Scientist: The target is a YbaB/EbfC family DNA-binding protein from Mycobacteriaceae: MNPRLDEQRDLTVALNEQIASLSVTVSAPDGSVSVQVNGWGAITGLELGDRAYRRGAEALAVQIVDVAQAAAKVVAERQAFLLNEFAERAARLRDKPE

The starting nanobody is: DVQLVESGGGLVQPGGSLRLSCAASGFTLRDYSMGWFRQAPGKEREFIGAISRRKGVLYYADSEQGRFTISRDNSKNTLYLQMNSLRPEDTAVYYCAKRKGLGPLSVHPGMYDYWGQGTLVTVSS

Where do they meet?

Colleague: The nanobody's CDR2 lies along a target strand and loop, from Val24 to Pro29, and reaches helical residues including Asp66 and Ala70. CDR3 covers the target's Val74, Glu77, Arg78 and Phe81, also helical. Numbering is sequential along each chain, with no antibody scheme. All structures and binding effects here are computed rather than measured.

Scientist: Each step modifies the template, meaning the best design so far. What does L58F/V107Y do?

Colleague: It is predicted to be damaging. Binder Leu58 makes a backbone hydrogen bond with target Ser27 and rests on Pro29, while binder Val107 lies against target Arg78. The aromatic replacements may be too bulky, but the variant has no reliable pose to confirm that.

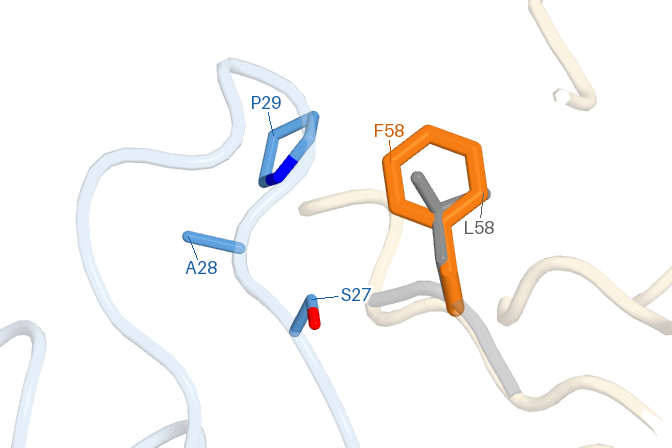
L58F laid onto the template's pose near target Ser27, Ala28 and Pro29, with the old side chain gray, the new one orange and target residues blue. Dashes in these pictures mark polar contacts in a single prediction; some don't hold up in repeat predictions, and the text doesn't count them.

Scientist: And H108N/M111K, in CDR3?

Colleague: The modelled interface deteriorates. Both original side chains touch target Phe81, and the histidine also meets Glu77. The new contacts are uncertain, but an amide and a charged group may cover that ring less well.

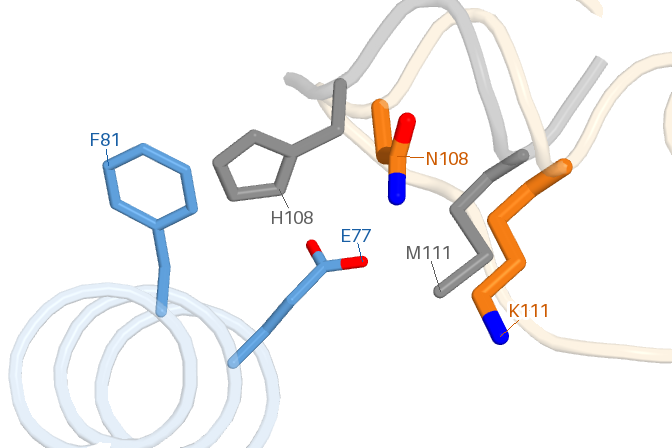
H108N/M111K beside target Glu77 and Phe81.

Scientist: How does Y59W/S106D fare?

Colleague: It comes out behind in the prediction. Binder Tyr59 sits on target Val24, Val26 and Val74 and hydrogen-bonds to Arg78, while binder Ser106 hydrogen-bonds to target Glu77. Tryptophan could crowd the valines, or aspartate could repel the glutamate.

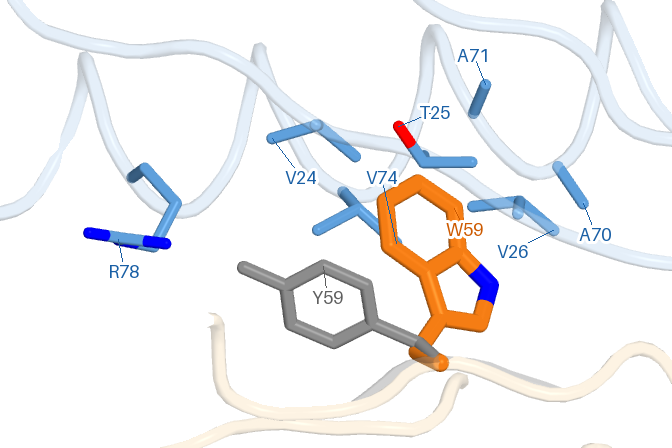
Y59W on the template's pose, among target Val24, Val26, Val74 and Arg78.

Scientist: What about K55M/G56I, in CDR2?

Colleague: The predicted effect is negative. Methionine cannot keep binder Lys55's salt bridge to target Asp66, and isoleucine adds bulk where binder Gly56 only grazes target Ser27, Ala28 and Pro29. Either substitution could be responsible.

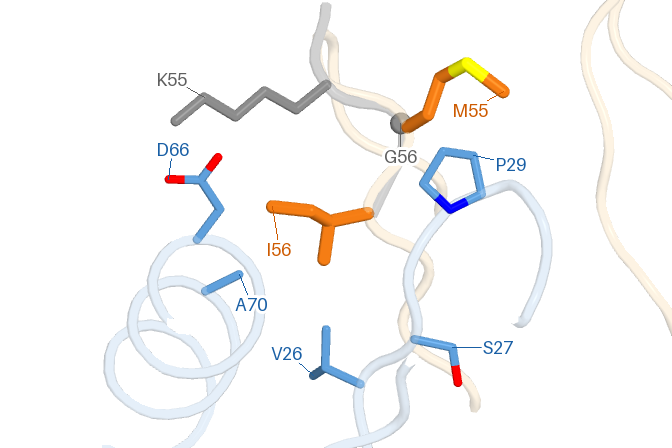
K55M/G56I overlaid on the template's pose, near target Ser27, Pro29 and Asp66.

Scientist: And L58M alone?

Colleague: The modelled interaction gets weaker. The backbone bond to target Ser27 needs no particular side chain, so leucine's shape against target Pro29 may be what matters. Where methionine would settle is unclear.

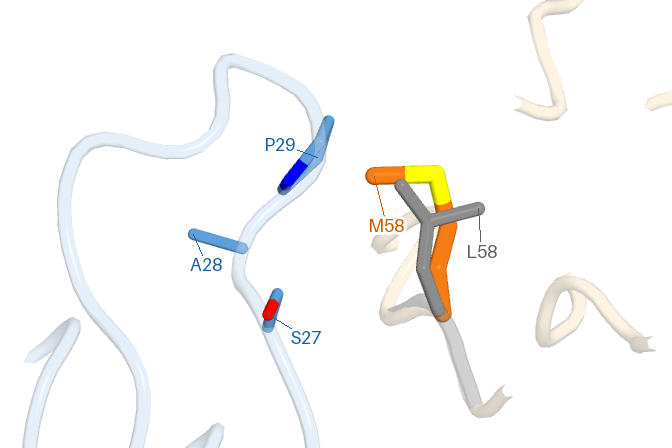
L58M beside target Ser27, Ala28 and Pro29.

Scientist: What happens with S106Y/H108V?

Colleague: This step is predicted to be damaging. It removes the serine that hydrogen-bonds to target Glu77 and the histidine lying against Glu77 and Phe81. A large ring and a short hydrophobic branch plausibly suit that acidic neighbor less well.

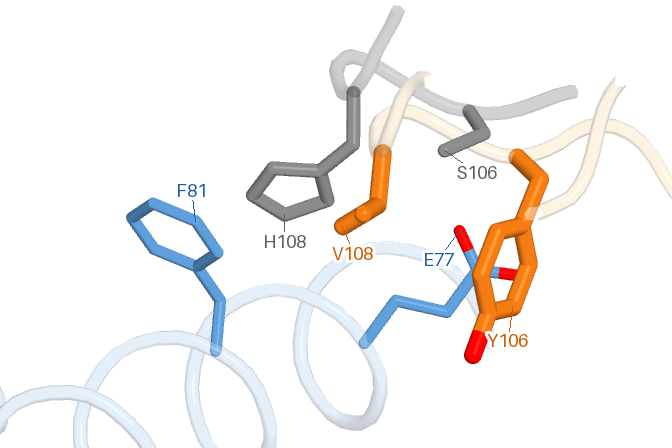
S106Y/H108V with target Glu77 and Phe81.

Scientist: How about G56F?

Colleague: It falls behind in the prediction. Glycine makes only glancing contact around target Pro29, and no dependable placement emerges with phenylalanine. The binder loop may lack room for a ring.

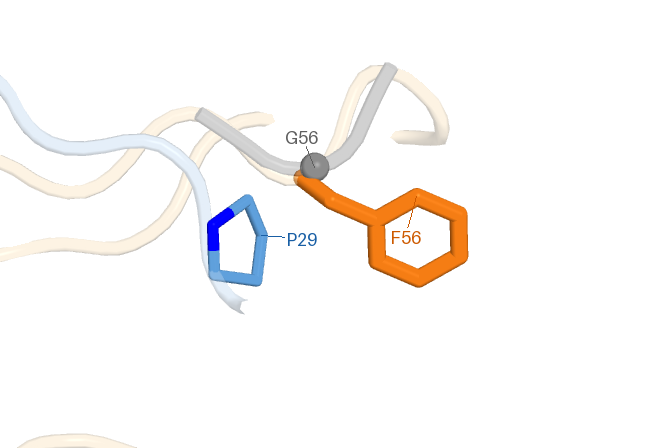
G56F near target Pro29.

Scientist: And H108A/M111F?

Colleague: The modelled interface deteriorates. Alanine gives up histidine's reach to target Glu77 and Phe81. Phenylalanine could in principle replace methionine against target Phe81, but there is no trustworthy pose showing the rings together.

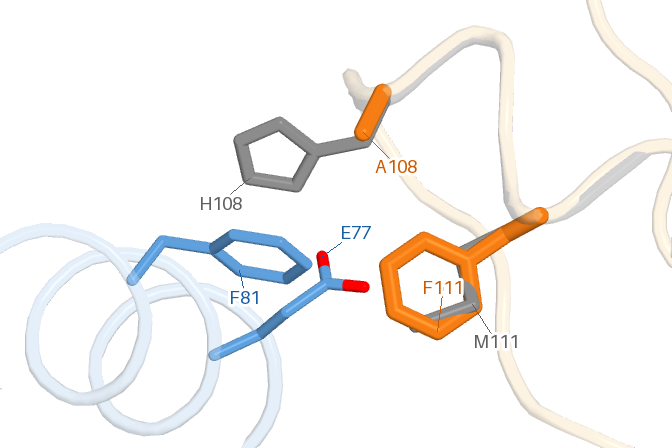
H108A/M111F on the template's pose, beside target Glu77 and Phe81.

Scientist: What does Y59R do?

Colleague: Its predicted effect is negative. It would put a positive charge among the target valines that tyrosine covers, close to the target's own Arg78. Charge burial or repulsion is a reasonable guess at the cause.

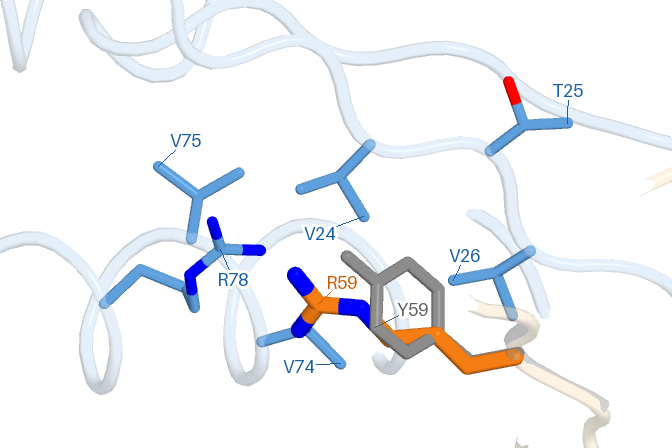
Y59R laid onto the template's pose, near target Val24, Val26, Val74 and Arg78.

Scientist: And Y59A/H108A?

Colleague: The modelled interaction gets weaker. Both binder loops lose a ring, one facing the target valines and Arg78, the other facing target Glu77 and Phe81. The variant cannot be placed with confidence, and this step doesn't separate the two substitutions.

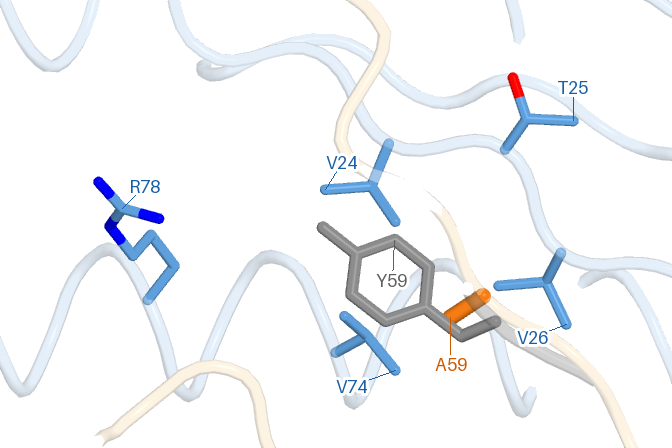
Y59A with target Val24, Val26, Val74 and Arg78.

Scientist: What about H108N by itself?

Colleague: That is predicted to be damaging. Asparagine can mimic some of histidine's hydrogen bonding, so the result suggests that the ring's fit against target Glu77 and Phe81 matters.

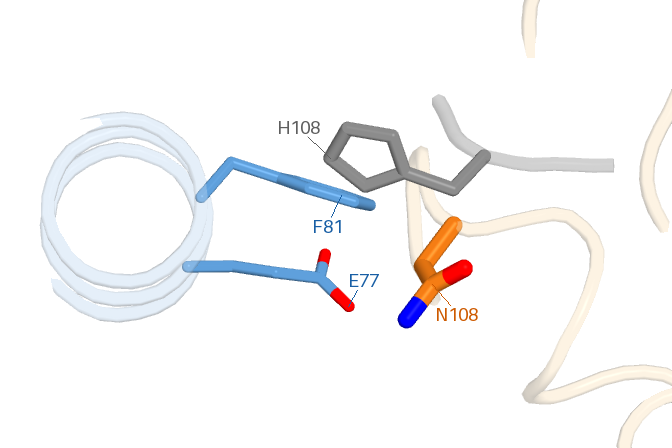
H108N beside target Glu77 and Phe81.

Scientist: And M111H?

Colleague: It comes out behind in the prediction. Flexible, nonpolar methionine may mold to target Phe81 better than a rigid, more polar histidine, whose contacts remain unresolved.

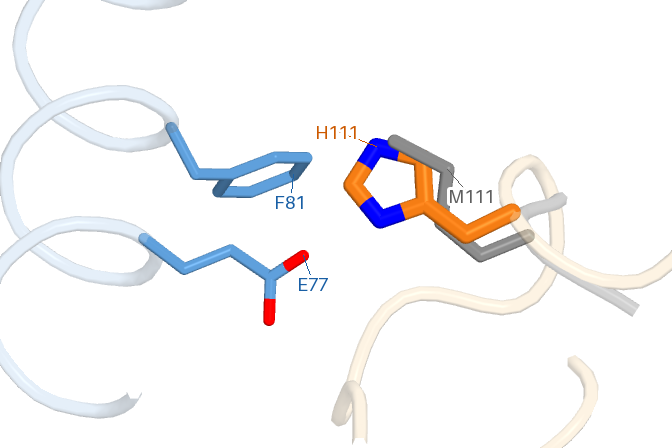
M111H near target Glu77 and Phe81.

Scientist: How does L58K/Y59F do?

Colleague: The modelled interface deteriorates. Lysine brings a charge to where leucine meets target Pro29, and phenylalanine lacks the hydroxyl for bonding to target Arg78. Neither can be blamed individually.

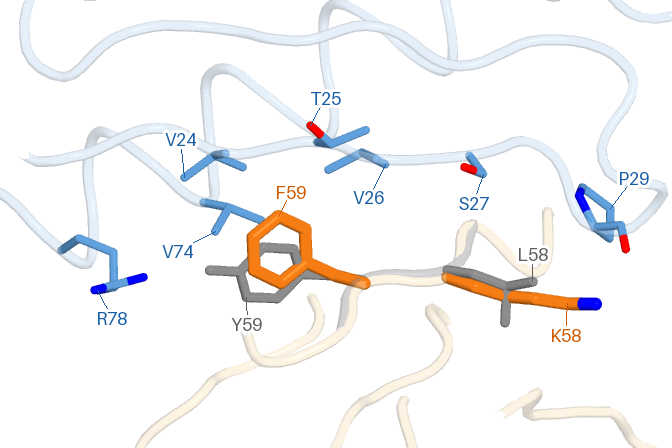
L58K/Y59F overlaid on the template's pose, with target Val26, Ser27, Pro29 and Arg78.

Scientist: What about G56A?

Colleague: The predicted effect is negative. Glycine's faint contacts don't explain this. Since alanine, phenylalanine and the pair containing isoleucine all lose ground, the binder loop may need glycine's small size or backbone freedom.

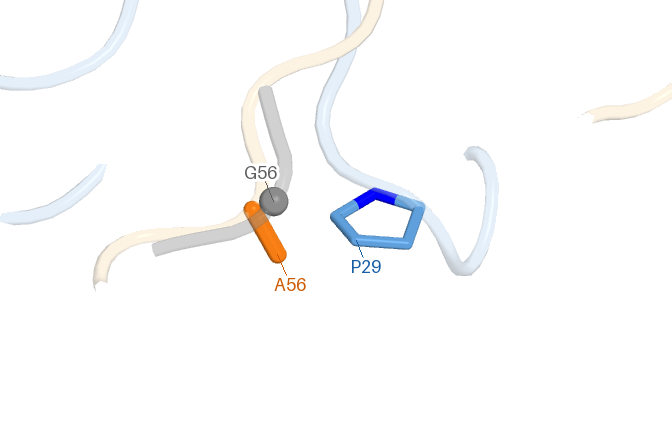
G56A beside target Pro29.

Scientist: And K55E/V57T?

Colleague: The modelled interaction gets weaker, so the starting design is still the template. Glutamate would face target Asp66 with a like charge instead of a salt bridge. Threonine adds a hydroxyl where binder Val57 touches the target's nonpolar Val26 and Ala70.

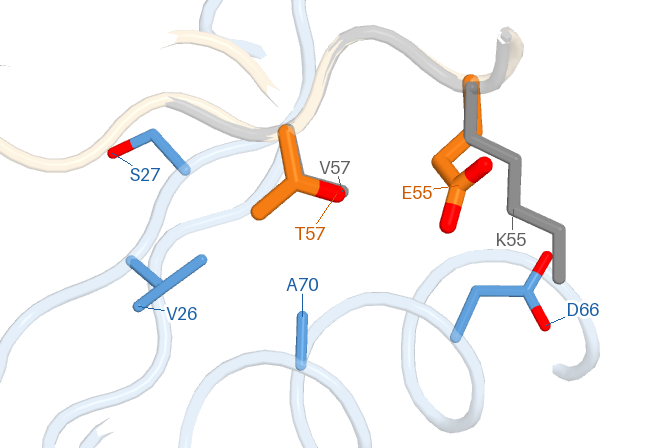
K55E/V57T on the template's pose, near target Val26, Asp66 and Ala70.

Scientist: What happens with Y59A/G110E?

Colleague: It comes out far ahead in the prediction and becomes the template. Binder Ala59 only brushes target Thr25 and Val26, while binder Glu110 lies against target Phe81, where glycine had no lasting contact. Binder Tyr60 and Asp62 gain backbone hydrogen bonds to target Thr25 and Ser23, respectively. Meanwhile, binder Lys55 loses target Asp66, and binder Val57 eases off target Val26.

Removing tyrosine may let the strands pair more closely. However, Y59A loses ground when paired with H108A, and G110E is never tested alone, so the credit belongs to the pair.

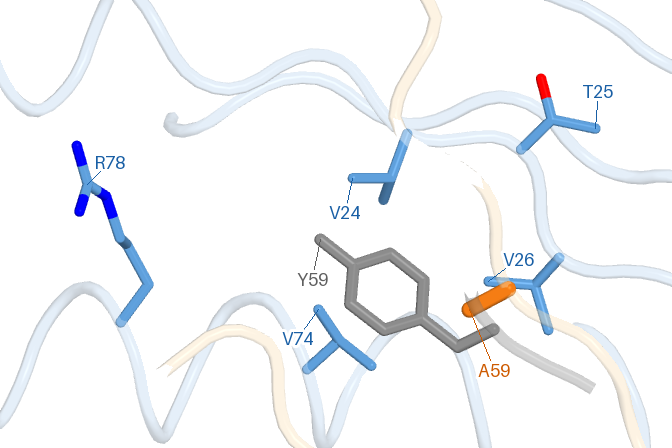
Y59A among target Val24, Thr25, Val26, Val74 and Arg78.

Scientist: What does V57M do on that template?

Colleague: It is predicted to be advantageous and is carried forward. Valine now only skims the target, whereas methionine's longer chain reaches target Asp66, Val67 and Ala70. Binder Lys55 regains its salt bridge, and binder Pro104 and Leu105 settle against target Lys73 and Val74, respectively. The new hydrogen bonds to target Thr25 and Ser23 disappear, so closer helix contact apparently outweighs that extra strand pairing.

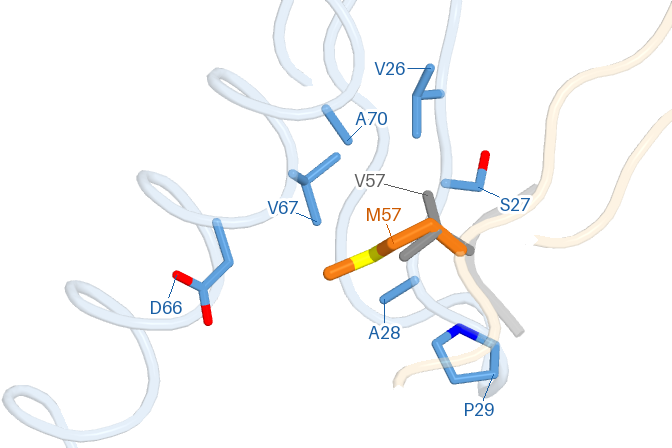
V57M with target Val26, Asp66, Val67 and Ala70.

Scientist: And M57F/P104G?

Colleague: The modelled interface improves, and both substitutions join the template. Binder Phe57 keeps methionine's helix contacts and adds target Val26 and Ala28, so its ring seems to fill the space between strand and helix. Binder Gly104 gives up proline's contact with target Lys73, while binder Leu105 gains target Val26. A more flexible CDR3 might contribute, but the two effects aren't separated.

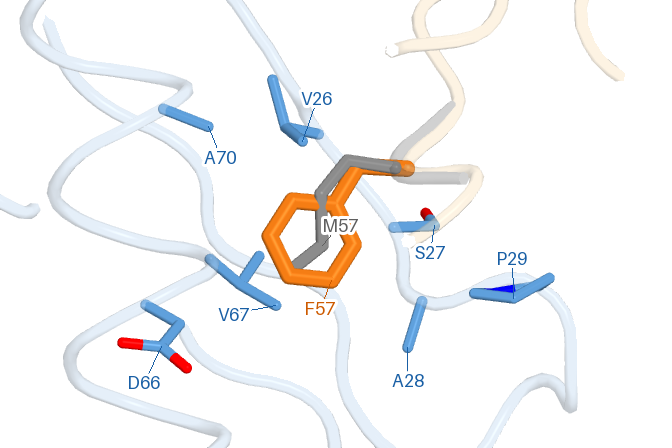
M57F among target Val26, Ala28, Asp66, Val67 and Ala70.

Scientist: What about M111D?

Colleague: The predicted effect is strongly negative, and the template keeps methionine. Binder Met111 now rests against both Glu77 and Phe81 of the target. The variant has no credible pose, but a short acid would probably lose the nonpolar contact and repel the glutamate.

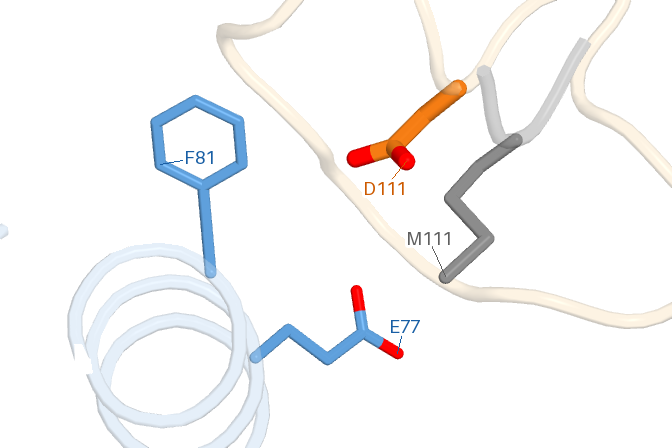
M111D beside target Glu77 and Phe81.

Scientist: Which design is best overall?

Colleague: The one carrying V57F/Y59A/P104G/G110E, which is far ahead of the start in the prediction and has a confidently modelled interface: DVQLVESGGGLVQPGGSLRLSCAASGFTLRDYSMGWFRQAPGKEREFIGAISRRKGFLAYADSEQGRFTISRDNSKNTLYLQMNSLRPEDTAVYYCAKRKGLGGLSVHPEMYDYWGQGTLVTVSS

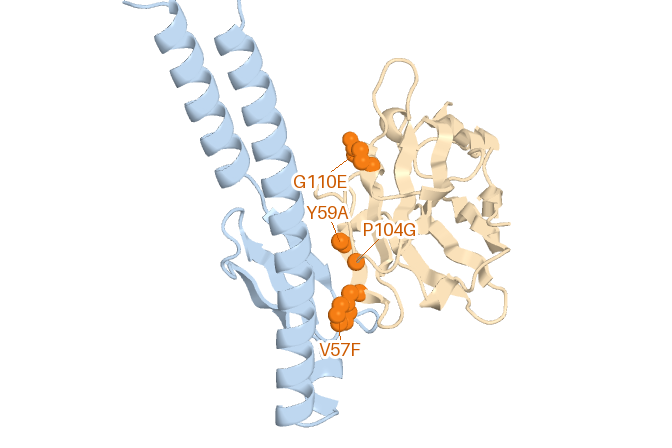
The whole final complex, with the target pale blue, the binder pale orange and side chains that differ from the start as orange spheres.

Scientist: So what does this target want from a binder?

Colleague: In CDR2, the predictions favor Lys55 opposite target Asp66, glycine at 56, and a large hydrophobic side chain at 57 spanning the target's strand and helix. They also favor leucine at 58, with its backbone paired to target Ser27. Alanine serves at binder position 59, at least alongside Glu110.

In CDR3, they favor nonpolar Leu105 against target Val26 and Val74, and Val107 against target Arg78. Target Glu77 takes hydrogen bonds from binder Ser106 and His108 and a salt bridge from binder Arg99, while binder His108, Glu110 and Met111 gather around target Phe81.

For the binder, the predictions argue against replacing Gly56, Leu58 or His108, putting arginine at 59, or making position 111 polar, especially with aspartate. Acids at 55 and 106 also look unfavorable, though that evidence comes only from paired substitutions.